Designing a nanobody against a HlyD family secretion protein

The starting design is a nanobody modelled against a HlyD family secretion protein from Rhodobacterales, possibly a single domain of it.

Target: MLFDPEPGETVQKLMSVTLAEFETGVARLTGAAAVSTGAVYDLSPAAAGKPVTAHFVPQPDAVLGGLVRLPRVQVTLDLRALDKDARAGFVLQFDRVFQRGGG

Starting nanobody: QVQLVESGGGLVQAGGSLRLSCAASGYNSNIHIMGWFRQAPGKEREGVAAMYTGDGATLYADSVKGRFTISRDKGKNTVYLQMDSLKPEDTATYYCAAIEKYMADEAYVHWGQGTQVTVSS

Predicted structure:
Amino acid sequence: MLFDPEPGETVQKLMSVTLAEFETGVARLTGAAAVSTGAVYDLSPAAAGKPVTAHFVPQPDAVLGGLVRLPRVQVTLDLRALDKDARAGFVLQFDRVFQRGGG
Amino acid sequence: QVQLVESGGGLVQAGGSLRLSCAASGYNSNIHIMGWFRQAPGKEREGVAAMYTGDGATLYADSVKGRFTISRDKGKNTVYLQMDSLKPEDTATYYCAAIEKYMADEAYVHWGQGTQVTVSS
């Protein structure tokens, strides 16, 4: 789901990423190596220094037809430091960085 | 849009062979797995064989190992399932699937409409 015109103060996403893919995306988003404490990633460089974080919580894999295992991760974005318009812009930027297709 | 069309199903006697084909249109670089699934009446859809589009690694259900082979036409958006030593238990509707990796969301699975395979004793 790439579009949410009115995201709330926190946004929960069920993402199909490995840890390595997530950290690479965070680095692309922030412009610097991923920085985390206790599975909580600092996204403030992508938010003009405001305290925005992502909490990375692995979930059980989706198993399609008992054969294909797909990674699942609950990612919670804490956007409380952003106003309403900035939240929408941030989530769009986040989704674009993590858009499929290697683009 | 990715669209998948299966062909090659039919009626065959036990011990026989069939080759299924799946033609993909609208294929894109986000497709990271192509595979075959099947569903017999009264049962859940189960995975049969899958192939990662990057390195070509394959997965097979235990029930078909050594009898079925998944392959892909080089440079083409077609995946095949060679089915040898068929058993009545292989009777099912066979579906092609293409799994699109959506990092910002759950993976999206494209399904074909299915082709019937019936194995008589």

Numbering runs sequentially along each chain, without an antibody scheme. All structures and outcomes here come from computational predictions of the interface, not from measurements.

The binder's CDR3 loop makes backbone hydrogen bonds with target Leu14, Ser16 and Phe98, while its Lys101 and Glu106 form salt bridges with target Glu21 and Arg72. Binder Phe37, Leu59, Ile99, Val109 and Trp111 cover a hydrophobic patch of target Leu64, Leu67, Val68 and Leu70. Every swap is in the binder, made on the best design so far, called the baseline.

1. This design swaps Ala50 to Glu and Asp105 to Met. Ala50 grazes target Leu67 and Val68; Asp105 hydrogen-bonds to target Met1 and Ser16. Predicted affinity falls sharply, and no reliable pose emerges. A charge beside the hydrophobic patch may be costly, though neither swap is tested alone.

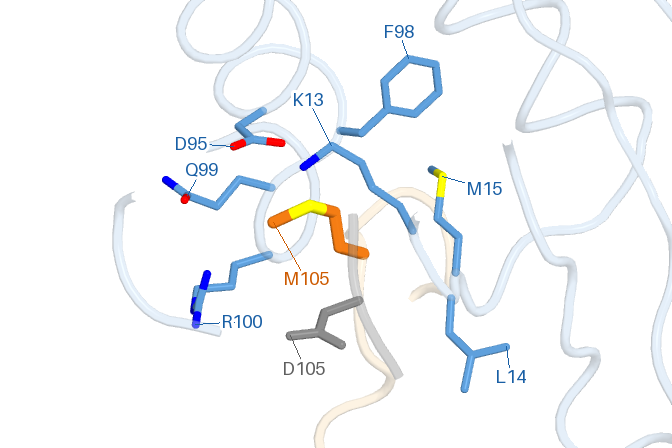
Asp105 to Met near target Leu14, Met15 and Phe98, with the old side chain gray, the new one orange and target residues blue. Here and below, any dashes link polar atoms that lie close in one sampled model; the description keeps to bonds found in a majority of the models.

2. Tyr102 to Phe removes a hydroxyl from a ring that brushes target Met1 and Ser16. Given this swap, the design is expected to bind about as well as the baseline. Phe only skims target Ser16 and Gln99, so the hydroxyl seems dispensable here.

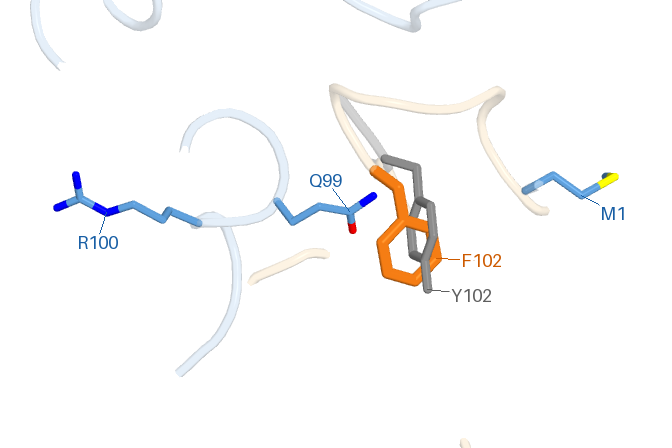
Tyr102 to Phe, with target Met1, Gln99 and Arg100.

3. Ile33 to Glu comes with Ile99 to His. The first lies lightly against target Val68 and Leu70; the second packs against target Leu64 and Leu70. With these swaps, the modelled interaction is badly undermined, and the binder cannot be placed with confidence. Polar groups probably suit this greasy surface poorly.

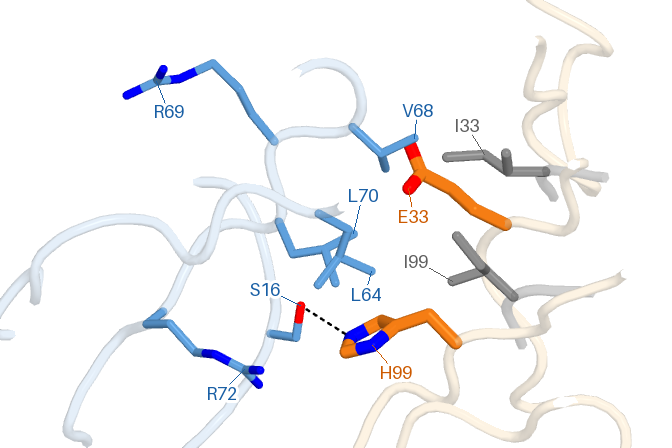
Ile99 to His and Ile33 to Glu, with target Leu64, Val68 and Leu70.

4. Next are Ser29 to Gly, at a site without stable contact, and Asp105 to Leu, beside target Met1 and Ser16. The pair is predicted to leave binding about unchanged. Leu rests on target Leu2 and keeps the backbone-to-backbone bond with target Ser16, suggesting that Asp itself is not essential.

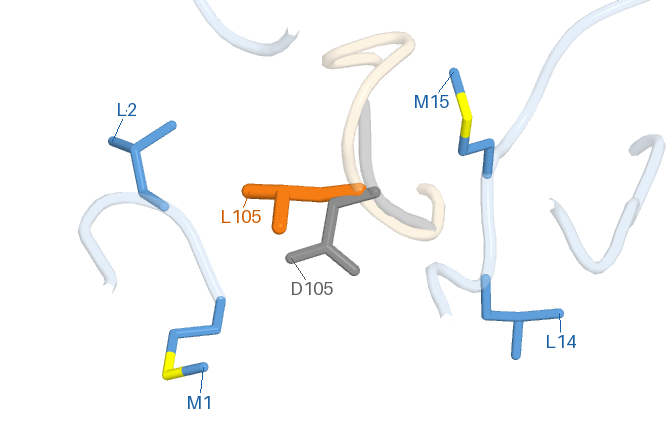
Asp105 to Leu, with target Met1, Leu2, Leu14 and Met15.

5. This design combines His32 to Asp, Lys101 to Arg, Tyr102 to Phe and Met103 to Leu. His32 grazes target Leu70, Lys101 pairs with target Glu21, Tyr102 brushes target Met1 and Ser16, and Met103 lies against target Val17, Glu21 and Phe98. Predicted affinity rises, and this becomes the baseline. Asp32 forms a salt bridge with target Arg100. Arg101 keeps target Glu21 and adds target Ser16 and Pro71, while Leu103 still covers target Val17 and Phe98. The added polar contacts may help, but no swap can be credited individually.

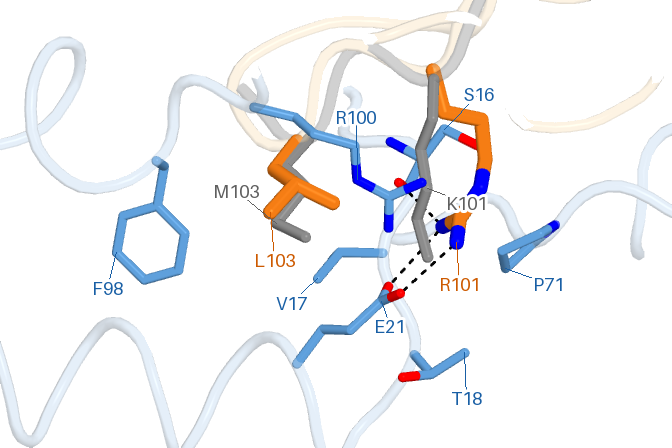
Met103 to Leu and Lys101 to Arg, with target Ser16, Val17, Glu21, Pro71 and Phe98.

6. Tyr52 to Gly removes a ring that just reaches target Arg69. The design is expected to roughly match the baseline, which stays. Gly makes no lasting contact, and binder Ile33 and Leu59 slip off target Val68. The ring apparently contributes little.

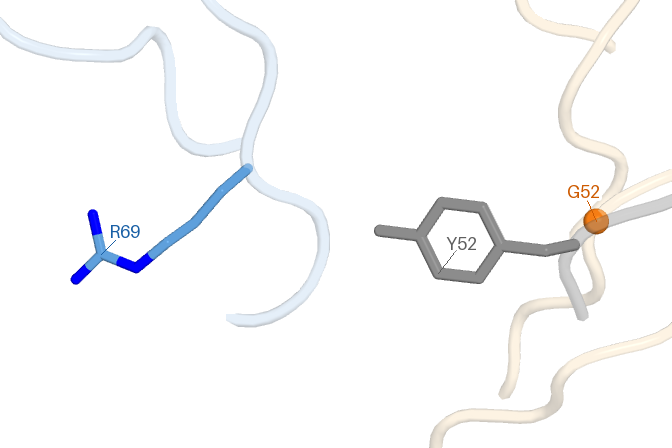
Tyr52 to Gly, with target Arg69.

7. Leu103 to Gly accompanies Asp105 to Glu. Leu103 packs against target Val17, Phe98 and Arg100; Asp105 bonds to target Ser16 through its backbone. The modelled interaction is reinforced, and both swaps carry forward. Gly103 gains a backbone bond to target Ser16, and binder Glu105 and Glu100 both form salt bridges with target Arg100. Glu's longer reach and the room left by Gly may together let the loop settle around that arginine.

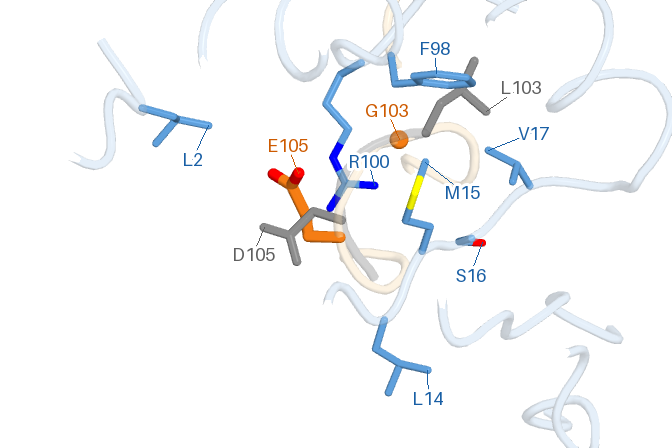
Leu103 to Gly and Asp105 to Glu, with target Ser16, Val17, Phe98 and Arg100.

8. The swaps are Tyr52 to Leu, Gly103 to Val, Ala104 to Val and Ala107 to His. In order, the old residues graze target Arg69, bond to target Ser16, bond to target Phe98 and rest on target Leu70. Together the swaps are predicted to weaken binding greatly. Val103 loses its Ser16 bond, Val104 shifts to target Leu14 and Met15, and Leu52 and His107 make no stable contact. Added bulk probably pushes the loop out of register.

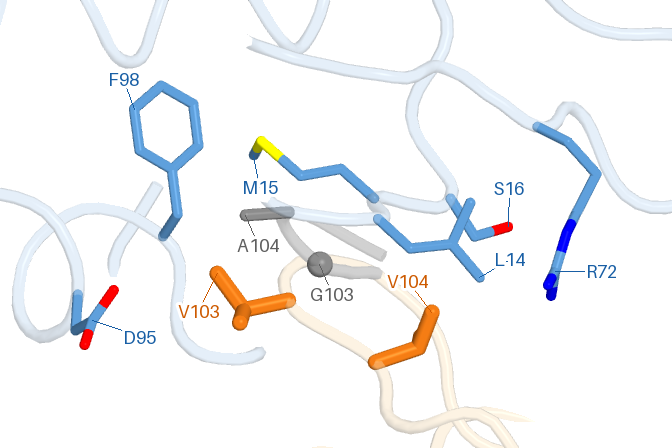
Ala104 to Val and Gly103 to Val, with the old binder laid onto the new pose, near target Leu14, Ser16 and Phe98.

9. This design takes Arg101 to Tyr, Ala104 to Leu, Glu106 to Val and Tyr108 to Trp. Arg101 and Glu106 pair with target Glu21 and Arg72, Ala104 sits on target Phe98, and Tyr108 skims target Arg100. Predicted affinity drops steeply. Tyr101 hydrogen-bonds to target Glu21 and Leu104 packs more widely, but both salt bridges vanish, as does Glu106's bond to target Leu14. Extra packing seemingly cannot replace these polar links.

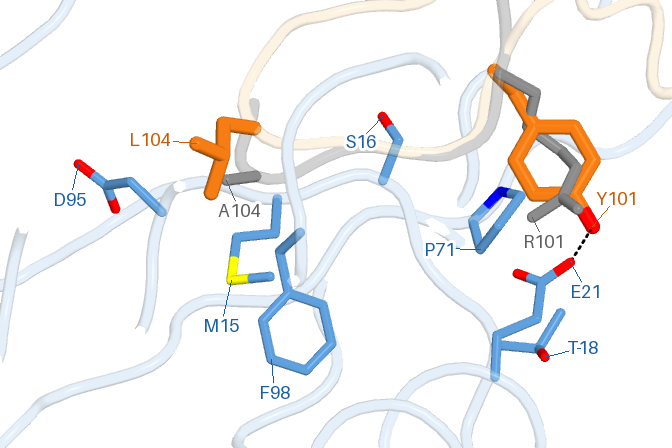
Arg101 to Tyr and Ala104 to Leu, with target Glu21, Pro71, Asp95 and Phe98.

10. Here the swaps are Tyr52 to Arg, Gly103 to Asn, Glu105 to Gly and Glu106 to Trp. Tyr52 brushes target Arg69, Gly103 bonds to target Ser16, and the glutamates pair with target Arg100 and Arg72. The design is expected to bind far less well than the baseline. Trp106 spreads across the surface and Asn103 bonds to target Phe98, but both charge pairs and the backbone bonds to target Ser16 and Leu14 from these positions disappear, a likely cause.

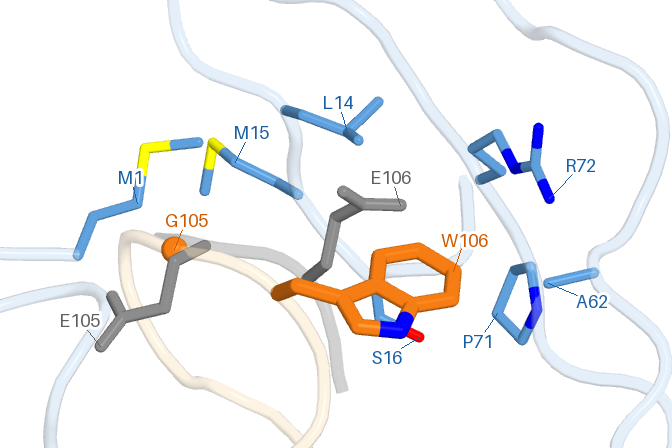
Glu106 to Trp and Glu105 to Gly, with target Leu14, Met15, Ser16 and Arg72.

11. Ser29 to Pro alters a CDR1 residue in faint contact with target Gly101. The modelled interaction is severely undermined. Pro packs against that glycine, but binder Arg101 loses its backbone bonds to target Ser16 and Arg100. Since Gly was tolerated here on an earlier baseline, proline's rigidity may be disturbing the neighbouring loop.

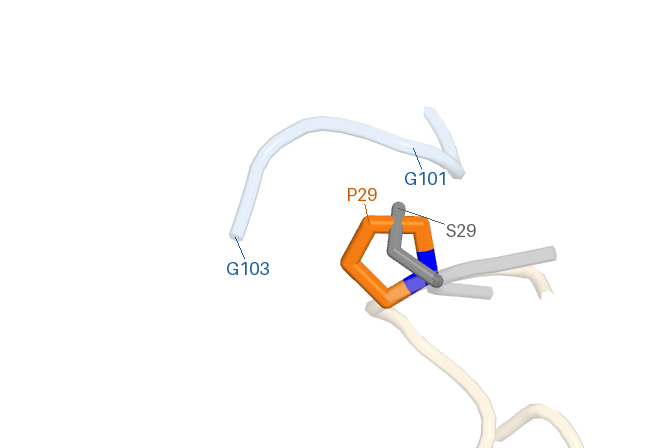
Ser29 to Pro, with target Gly101 and Gly103.

12. Tyr108 to Ser shrinks a side chain that skims target Arg100. This swap is predicted to strengthen binding and enters the baseline. Ser touches that arginine just as lightly, so the contacts do not explain the gain.

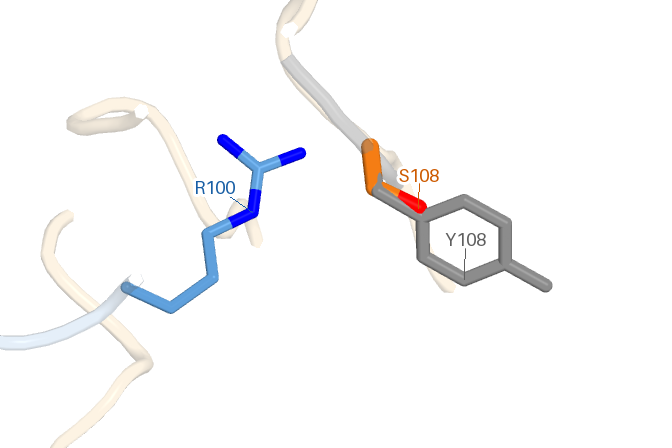
Tyr108 to Ser, with target Arg100.

13. Phe102 to Arg joins Ser108 to Glu. Phe102 now nestles among target Val17, Glu21, Phe98, Gln99, Gly102 and Gly103, while Ser108 grazes target Arg100. Predicted affinity is much lower. Arg102 makes only glancing contact and Glu108 nothing stable. Losing the ring's packing plausibly hurts, as might a positive charge near target Arg100.

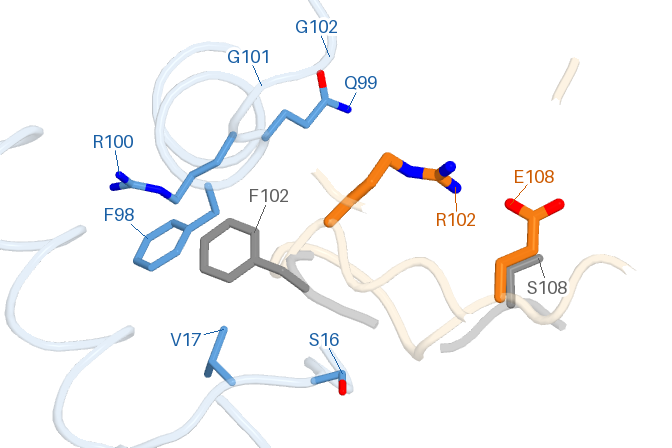
Phe102 to Arg and Ser108 to Glu, with target Val17, Phe98, Gln99 and Arg100.

14. Glu100 to Thr comes with Gly103 to Leu. Binder Glu100 leans on target Arg100, and Gly103 bonds to target Ser16. The design is expected to fall well short of the baseline. Thr loses contact. Leu keeps the bond and packs against target Val17 and Phe98, but binder Arg101 leaves target Leu70. Either the lost acid or a shifted loop could be responsible.

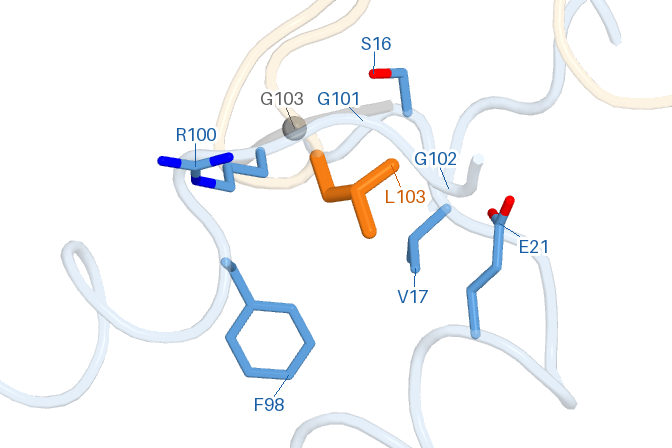
Gly103 to Leu, with target Ser16, Val17, Glu21 and Phe98.

15. This design swaps Ile31 to Val, Phe102 to Tyr, Gly103 to Leu and Glu105 to Thr. Ile31 has no stable contact, Phe102 sits by target Val17 and Phe98, Gly103 bonds to target Ser16, and Glu105 pairs with target Arg100. The modelled interaction is heavily undermined. Thr105 loses the salt bridge, and Leu103 takes over much of the ring's site, leaving Tyr102 at the margin. Positions 102 and 103 may compete for one space, which would explain why Tyr and Phe were equivalent beside Met103.

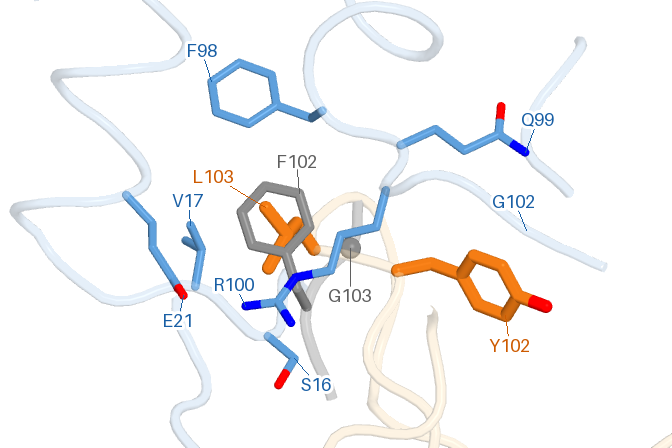
Phe102 to Tyr and Gly103 to Leu, with target Val17, Glu21, Phe98 and Arg100.

16. Ile33 to Met is paired with Phe102 to Gln. Ile33 packs against target Val68, and Phe102 against target Val17, Phe98 and their neighbours. The swaps are predicted to weaken binding substantially. Met retains its contact, whereas Gln only brushes target Phe98, Gln99 and Arg100, making the missing ring the likelier cause.

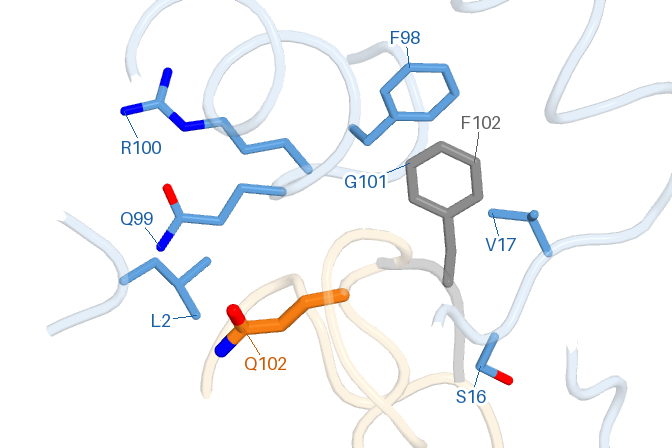
Phe102 to Gln, with target Val17, Phe98, Gln99 and Arg100.

The best overall is design 12, which has a confidently modelled interface and is predicted to bind far better than the start. It carries His32 to Asp, Lys101 to Arg, Tyr102 to Phe, Met103 to Gly, Asp105 to Glu and Tyr108 to Ser.

Final nanobody: QVQLVESGGGLVQAGGSLRLSCAASGYNSNIDIMGWFRQAPGKEREGVAAMYTGDGATLYADSVKGRFTISRDKGKNTVYLQMDSLKPEDTATYYCAAIERFGAEEASVHWGQGTQVTVSS

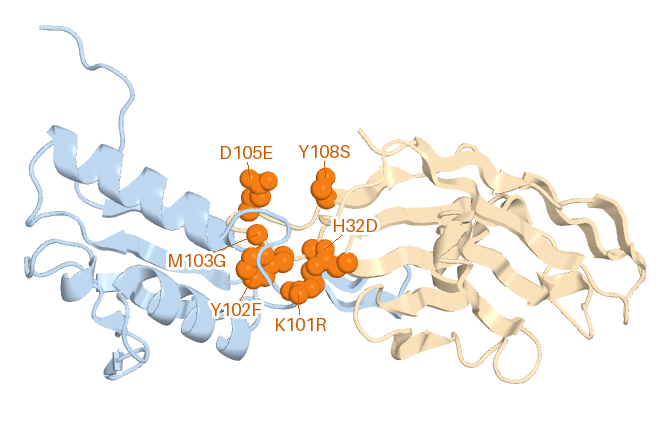
The final complex, with the target pale blue, the binder pale orange and side chains that differ from the start as orange spheres.

The predictions favor a CDR3 whose backbone bonds to target Leu14, Ser16 and Phe98, with complementary charges around it: binder Arg101 for target Glu21, Glu100 and Glu105 near target Arg100, and Glu106 for target Arg72. They favor Phe at binder position 102, against target Val17 and Phe98, with small residues at 103, 104, 107 and 108. Hydrophobic side chains at binder positions 33, 37, 59, 99, 109 and 111 suit the patch around target Leu64 and Val68.

They disfavor proline at binder position 29 and, on the less certain evidence of combined swaps, polar groups against that patch, crowding beside binder Phe102, and trading salt bridges for bulk.